User: The target is an HNH endonuclease signature motif containing protein from Corynebacterium.

Target sequence: MSTICGQPHPSTDIRAYTQGRDATCRWPGCTVPATRCQLDHRIEYHHGGPTSPDNLVNLCQHHHNIKTDRRIHYILDPITGTIAWLHHDGTYQLDHPTGPLATHQTHWNHTWAHYLTHQQQRTERKTSKG

Starting minibinder: MSLFRIIRRILEAASRRGNSSYEVAEFVARSLKQEYSIIRRRSGGSGSRESREEIRRKEEVLEEKAEAFLEALRQ

Computed backbone of the complex, before any changes:
Amino acid sequence: MSTICGQPHPSTDIRAYTQGRDATCRWPGCTVPATRCQLDHRIEYHHGGPTSPDNLVNLCQHHHNIKTDRRIHYILDPITGTIAWLHHDGTYQLDHPTGPLATHQTHWNHTWAHYLTHQQQRTERKTSKG
Amino acid sequence: MSLFRIIRRILEAASRRGNSSYEVAEFVARSLKQEYSIIRRRSGGSGSRESREEIRRKEEVLEEKAEAFLEALRQ
């Protein structure tokens, strides 16, 4: 069953863009390459979170598990890709995207919107199933 | 108690700390307002899947994030 708001699993293009943006796991100080990371939804898919780069963060399995198990929160700037990690000791720490595509997130968001429009148009023109 | 009151406090606290703290507070406010908007539209405009309780729980998580950031600004 398809969804109008996108799919829970990111496309190859979205995954590639986020890897070029993040370069590594976004946990502060982590050096695991983004190509070996999982994509975390800032807003969970079942809560209406889009599967788009402004809602996706690369985390290695280790830090993804830590975030989930310890219920650690972060705040993602949808425009720049900067993350504020909220630590249990009442401090915060910034992590900036370091990849070659880090300054292009706004452009990708426009491209993604265009992609969704094209997919809708293709589906409507080729309605072979009801 | 509302998310927007906490955001206002965040911006006020950050302005007292300086320009770099204020810039961070601005993106924090932007991100939290976006999350709130998504939660409210999904819950208020989508089918009958979500109760008022579930909406409130999601809002509480946003308030928790906002309060955690405000606490961090005070340190």

Advisor: All structures and changes in binding discussed here are predictions, not measurements.

User: The first design gives the binder aspartate in place of Ser31, lysine in place of Glu35, isoleucine in place of Arg42 and methionine in place of Ala72. The originals touch target Arg42, Ile43, His47, Gly48, Leu76, Thr91 and Tyr92. How does it fare against the start, our reference?

Advisor: It is predicted to fare far worse, with no reliable pose. No single substitution can be blamed.

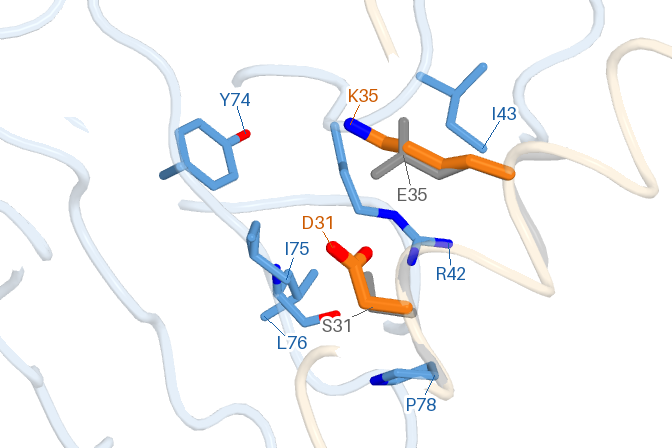
Aspartate and lysine in place of Ser31 and Glu35, overlaid on the reference pose near target Arg42, Ile43 and Leu76, with old side chains gray, new ones orange and target residues blue. Each close-up shows one of several predicted models, with close polar atoms joined by dashes; the text counts only contacts that most of the models share.

User: Does computed binding rise with lysine, leucine, glutamine and arginine in place of binder Glu35, Glu71, Leu73 and Gln75, respectively? Glu35 contacts target Arg42 and Ile43, Gln75 hydrogen-bonds to target Gly90, and the others make glancing contact.

Advisor: No, predicted binding falls sharply, and placement is uncertain. Lysine might repel target Arg42, though its effect isn't isolated.

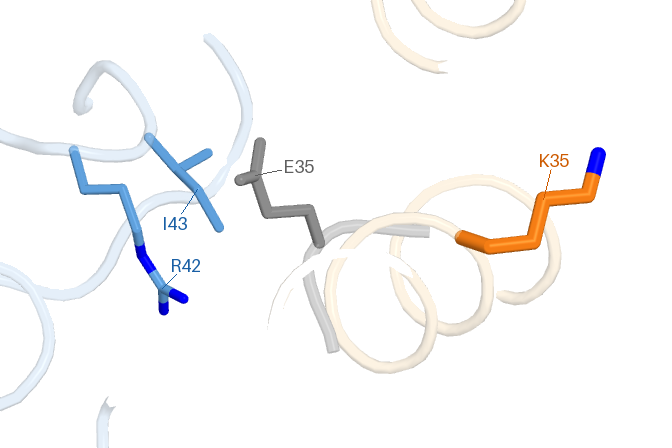
Lysine in place of Glu35, overlaid near target Arg42 and Ile43.

User: I can only afford improvements. Does a design with isoleucine, asparagine, glutamate and isoleucine in place of binder Leu32, Arg42, Lys65 and Glu71 qualify? Lys65 lies against target His73, Ile75 and Leu86 and hydrogen-bonds to the target's Tyr74 backbone.

Advisor: It doesn't; modelled binding drops steeply, without a dependable complex. Losing the lysine's contacts may contribute.

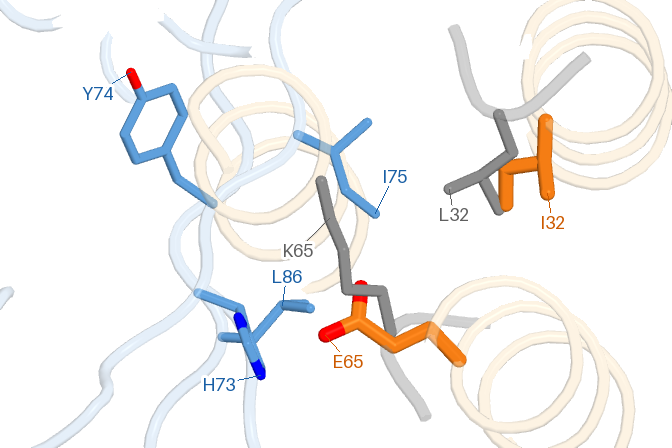
Glutamate and isoleucine in place of Lys65 and Leu32, overlaid near target His73, Tyr74 and Ile75.

User: Is the target predicted to be held less tightly with lysine, aspartate, phenylalanine and methionine in place of binder Arg42, Glu64, Lys65 and Phe69? Lys65 and Phe69 both touch target Leu86, and Phe69 also meets target Tyr92.

Advisor: Yes, much less tightly in the prediction, which leaves the pose unresolved. Packing against the target's strands may suffer.

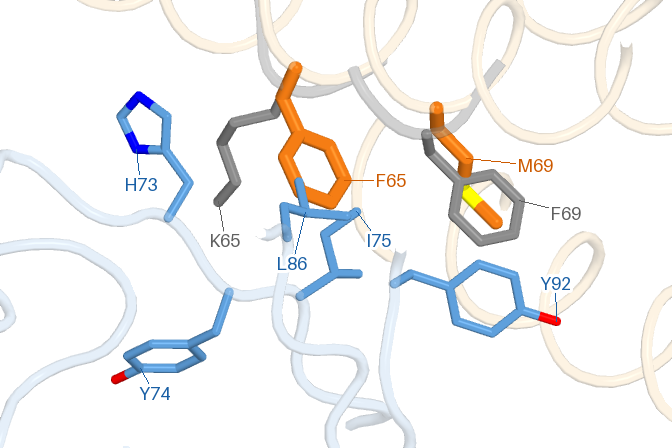
Phenylalanine and methionine in place of Lys65 and Phe69, overlaid near target Leu86 and Tyr92.

User: Binder Ala72 rests on target Thr91 and Tyr92. Is leucine in its place favourable or unfavourable?

Advisor: Strongly unfavourable for predicted binding, with no convincing fit. The third helix probably sits too close here for a bulky side chain.

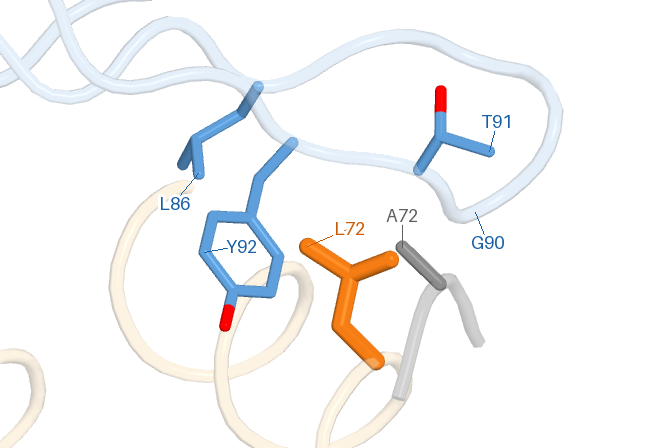
Leucine in place of Ala72, near target Thr91 and Tyr92.

User: How does leucine in place of binder Lys58, which touches target His47 from the third helix, compare with the reference?

Advisor: It is predicted to fare better and becomes the reference. Leucine keeps that contact, perhaps covering the histidine ring without the cost of shielding a charge from water.

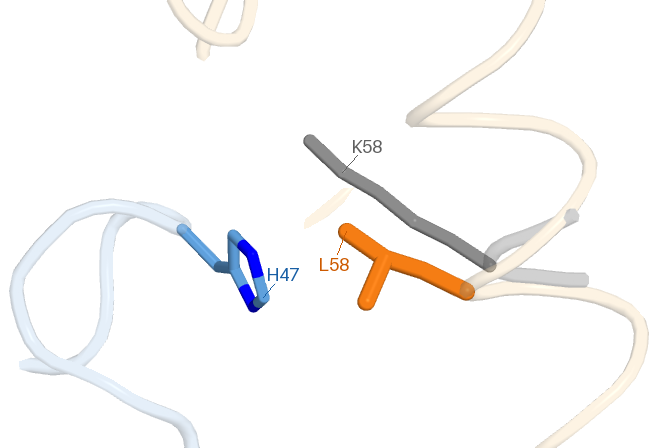
Leucine in place of Lys58, beside target His47.

User: Binder Ser31 hydrogen-bonds to the target's Arg42 and Leu76 backbone. Does predicted binding rise with threonine in its place?

Advisor: No, computed binding falls greatly, and no clear pose emerges. Threonine retains a hydroxyl, so its extra methyl probably crowds this spot on the second helix.

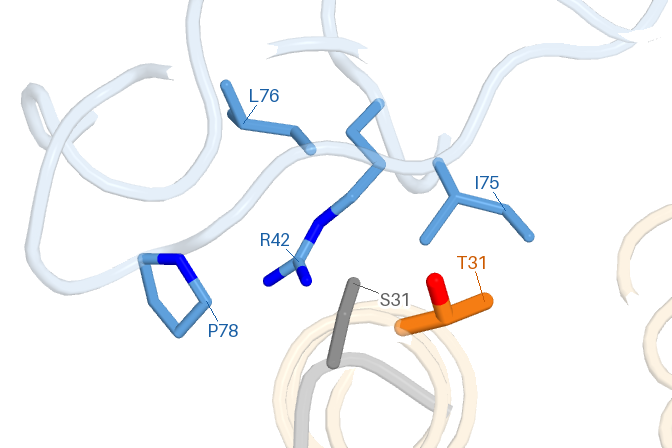
Threonine in place of Ser31, overlaid near target Arg42 and Leu76.

User: Does tyrosine in place of binder Ile55, which has no consistent target contact, earn a place in my budget?

Advisor: It doesn't; expected binding goes far down, and placement becomes unreliable. The contacts don't explain why.

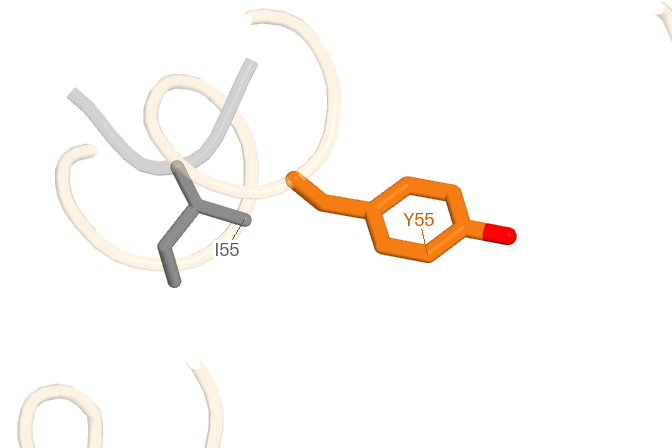
Tyrosine in place of Ile55, overlaid with no target residue close enough to draw.

User: Is predicted binding looser with threonine, glutamate, asparagine and glutamine in place of binder Arg30, Ser31, Glu35 and Glu71? Arg30 forms a salt bridge with target Asp77, while Ser31 and Glu35 meet target Arg42.

Advisor: Yes, far looser as modelled, with no trustworthy arrangement. Removing the bridge and enlarging residue 31 are both plausible causes.

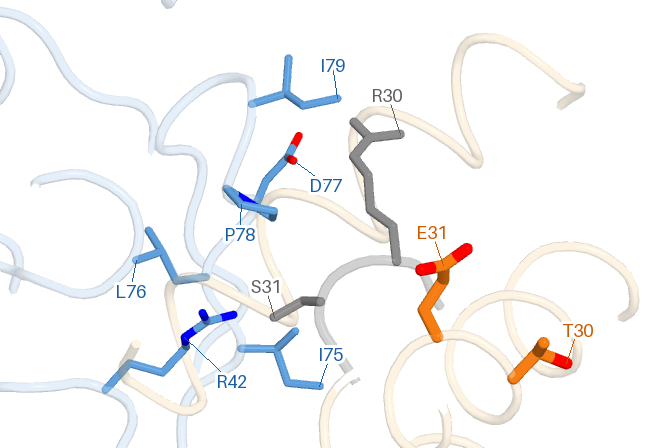
Glutamate and threonine in place of Ser31 and Arg30, overlaid near target Arg42 and Asp77.

User: Are asparagine, glutamine, methionine and serine in place of binder Ser31, Arg42, Leu58 and Gln75 favourable together? The originals mainly contact target Arg42, Leu76, His47 and Gly90.

Advisor: They are predicted to be very unfavourable, leaving the new contacts uncertain. Crowding at binder position 31 may again contribute.

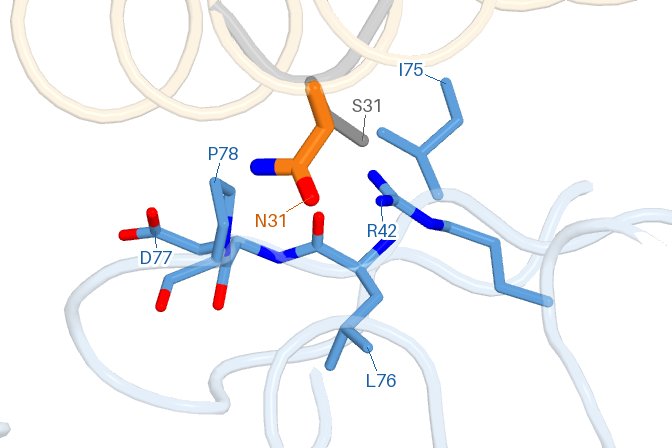
Asparagine in place of Ser31, overlaid near target Arg42 and Leu76.

User: Binder Val24 nestles against target Tyr92 and Leu94. How does lysine fare in its place?

Advisor: Far worse than the reference, by prediction, and without a settled pose. This hydrophobic patch probably accommodates a long, charged side chain poorly.

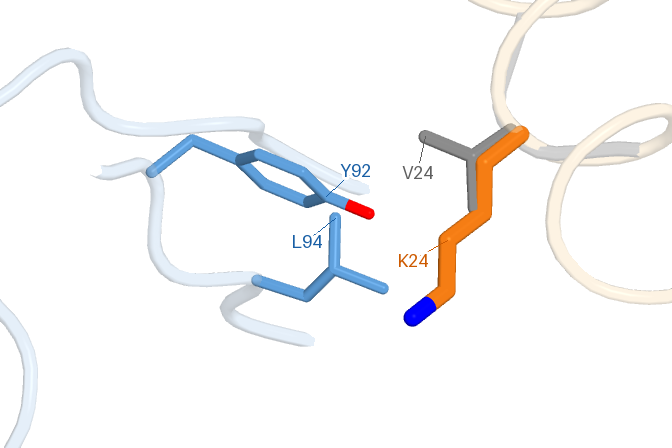
Lysine in place of Val24, overlaid near target Tyr92 and Leu94.

User: Does modelled binding increase with tryptophan, arginine, glutamate and isoleucine in place of binder Phe27, Val28, Ser31 and Leu58? Phe27 spans target Ile75, Asp77, Thr82, Ala84 and Leu94; Val28 also touches that Ile75.

Advisor: No, predicted binding plunges, and no credible complex appears. Added bulk and charge around target Ile75 could be responsible.

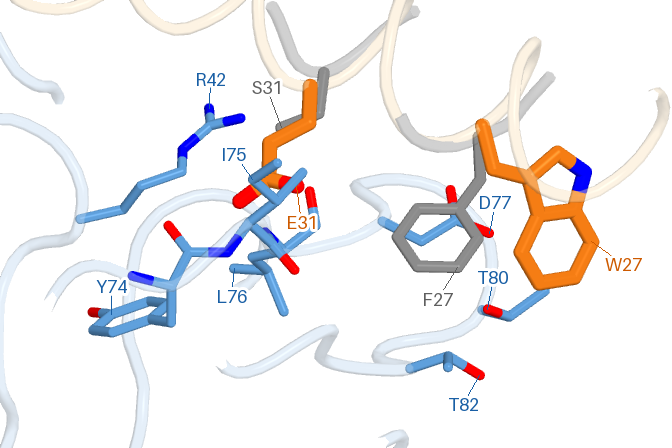
Tryptophan and glutamate in place of Phe27 and Ser31, overlaid near target Arg42, Ile75 and Asp77.

User: Do leucine, asparagine, glutamine and leucine in place of binder Phe27, Gln34, Glu35 and Glu64 qualify as an improvement? In the reference, Gln34 hydrogen-bonds to target Arg42 and Asp54, and Glu64 to target His73.

Advisor: They don't; computed binding is much weaker and the pose doubtful. Asparagine may be too short for glutamine's bonds, and leucine cannot make glutamate's.

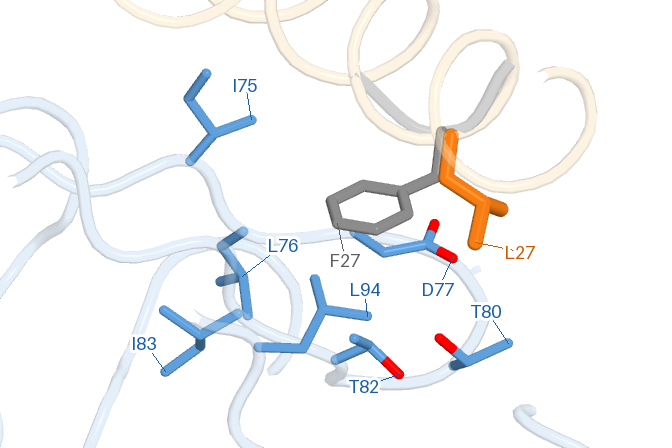
Leucine in place of Phe27, overlaid near target Ile75 and Leu94.

User: Does the predicted grip weaken with leucine, isoleucine, aspartate and valine in place of binder Phe27, Arg30, Ile38 and Glu64? Arg30 pairs with target Asp77; Ile38 touches target Ile43, Gly48 and Pro50.

Advisor: Yes, it is expected to weaken greatly, with no dependable placement. Losing the salt bridge and putting charge against a nonpolar patch could both hurt.

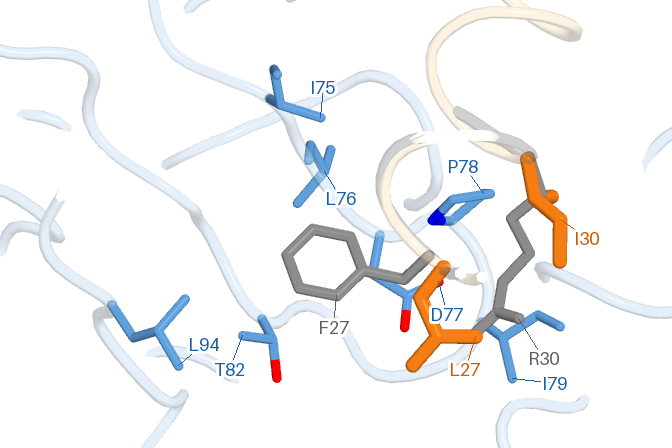
Leucine and isoleucine in place of Phe27 and Arg30, overlaid near target Asp77 and Ile79.

User: Is leucine in place of binder Arg42 favourable? In the reference, this arginine only grazes target His47 and Gly48.

Advisor: It looks neutral in the prediction, so the reference stays. Leucine settles against target Gly48, suggesting the charge is dispensable here.

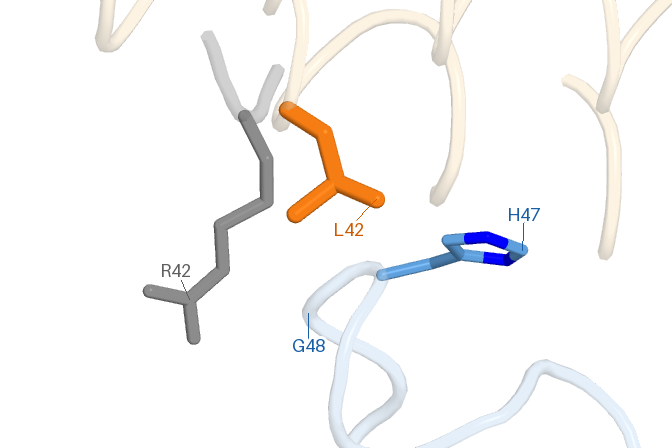
Leucine in place of binder Arg42, beside target His47 and Gly48.

User: How does the design with valine, valine, serine and asparagine in place of binder Phe27, Phe69, Ala72 and Gln75 fare? The originals cover a target surface including Ile75, Leu86, Gly90 and Tyr92.

Advisor: Its predicted binding is far worse, and its orientation unclear. Shrinking both rings to valine may leave gaps over the target's strands.

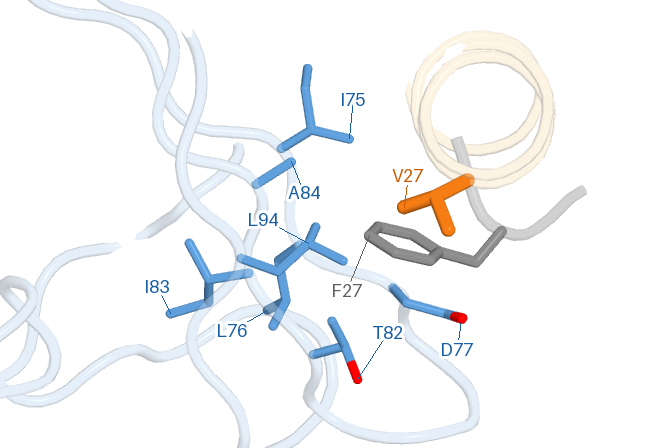
Valine in place of Phe27, near target Ile75, Ala84 and Leu94.

User: Is binding expected to rise with isoleucine, asparagine, serine and methionine in place of binder Val28, Arg42, Val61 and Lys65? Val28 touches target Ile75, and Lys65 bonds to the backbone of target Tyr74.

Advisor: No, modelled binding falls heavily, without a reliable pose. Methionine lacks lysine's hydrogen-bonding amine, which may be part of the reason.

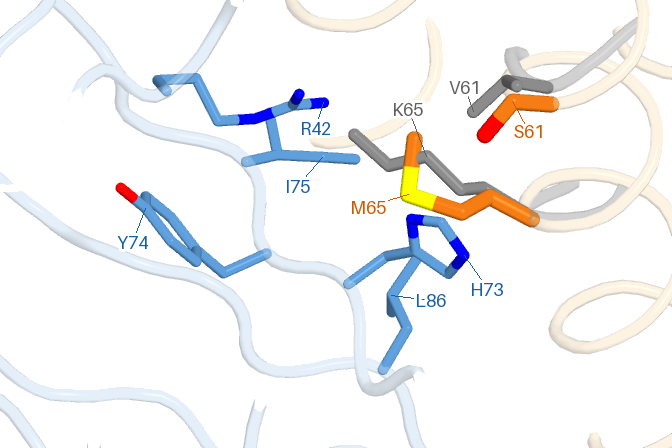
Methionine and serine in place of Lys65 and Val61, near target His73 and Tyr74.

User: Is the target predicted to be bound less tightly with methionine, alanine, leucine and isoleucine in place of binder Phe27, Ser31, Arg42 and Val61? Phe27 covers the patch around target Ile75, Ser31 bonds to target Arg42 and Leu76, and the others touch only lightly.

Advisor: No, it is predicted to be bound more tightly, making this the reference. Met27 contacts target Asp77 and Thr82, Ala31 meets target Asp77, Leu42 rests on target Gly48, and Ile61 brushes target His73.

Elsewhere, binder Leu32 and Lys65 gain contact with target Ile75, and binder Glu35 gains a salt bridge to target Arg42, while binder Arg30 loses target Pro78. Flexible methionine and small alanine may let the helix seat better, but no substitution can be credited alone.

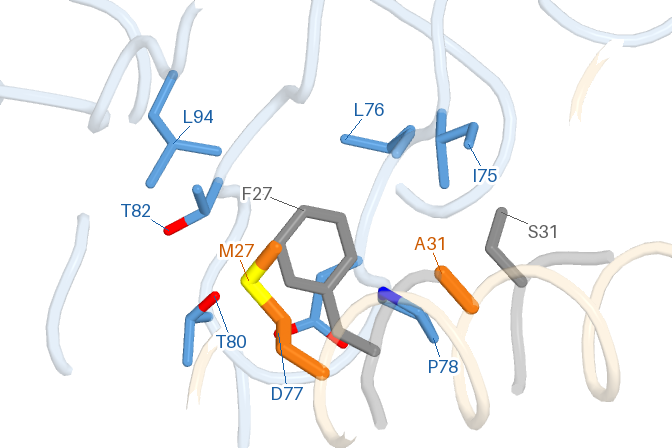
Methionine and alanine in place of Phe27 and Ser31, near target Asp77 and Thr82.

User: Which design is best overall, and what does this target want?

Advisor: The best carries Met27, Ala31, Leu42, Leu58 and Ile61, and is predicted to bind far better than the start, with a confidently modelled interface.

Its sequence: MSLFRIIRRILEAASRRGNSSYEVAEMVARALKQEYSIIRRLSGGSGSRESREEIRRLEEILEEKAEAFLEALRQ

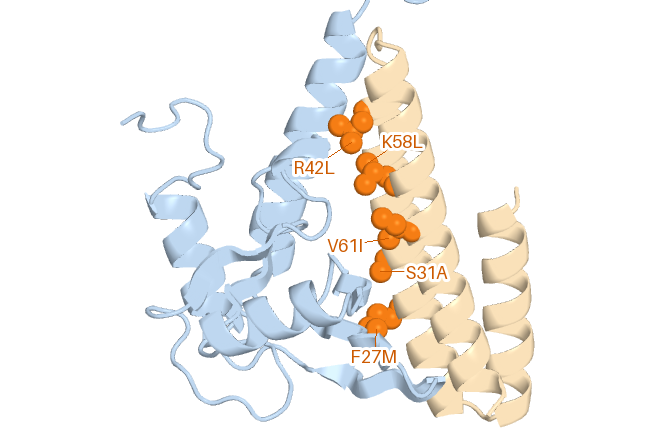
The whole final complex, with the target pale blue, the binder pale orange and side chains differing from the start as orange spheres.

The predictions favour hydrophobic cover over the target's strands: binder Val24, Val28, Leu32 and Phe69 against the patch formed by target Ile75, Leu86, Tyr92 and Leu94, with Met27 alongside. Binder Ile38 covers target Ile43, and at binder position 58 leucine suits target His47 better than lysine does.

The favoured design also has polar anchors. Binder Arg30 and Glu35 form salt bridges with target Asp77 and Arg42, while binder Gln34, Lys65 and Gln75 supply hydrogen bonds. These change only in groups, so their individual importance is uncertain.

Binder positions 31 and 72 appear to need small side chains, with alanine serving at both, whereas position 42 accepts arginine or leucine. The predictions argue most directly against added bulk at 31 or 72, lysine at 24 and tyrosine at 55.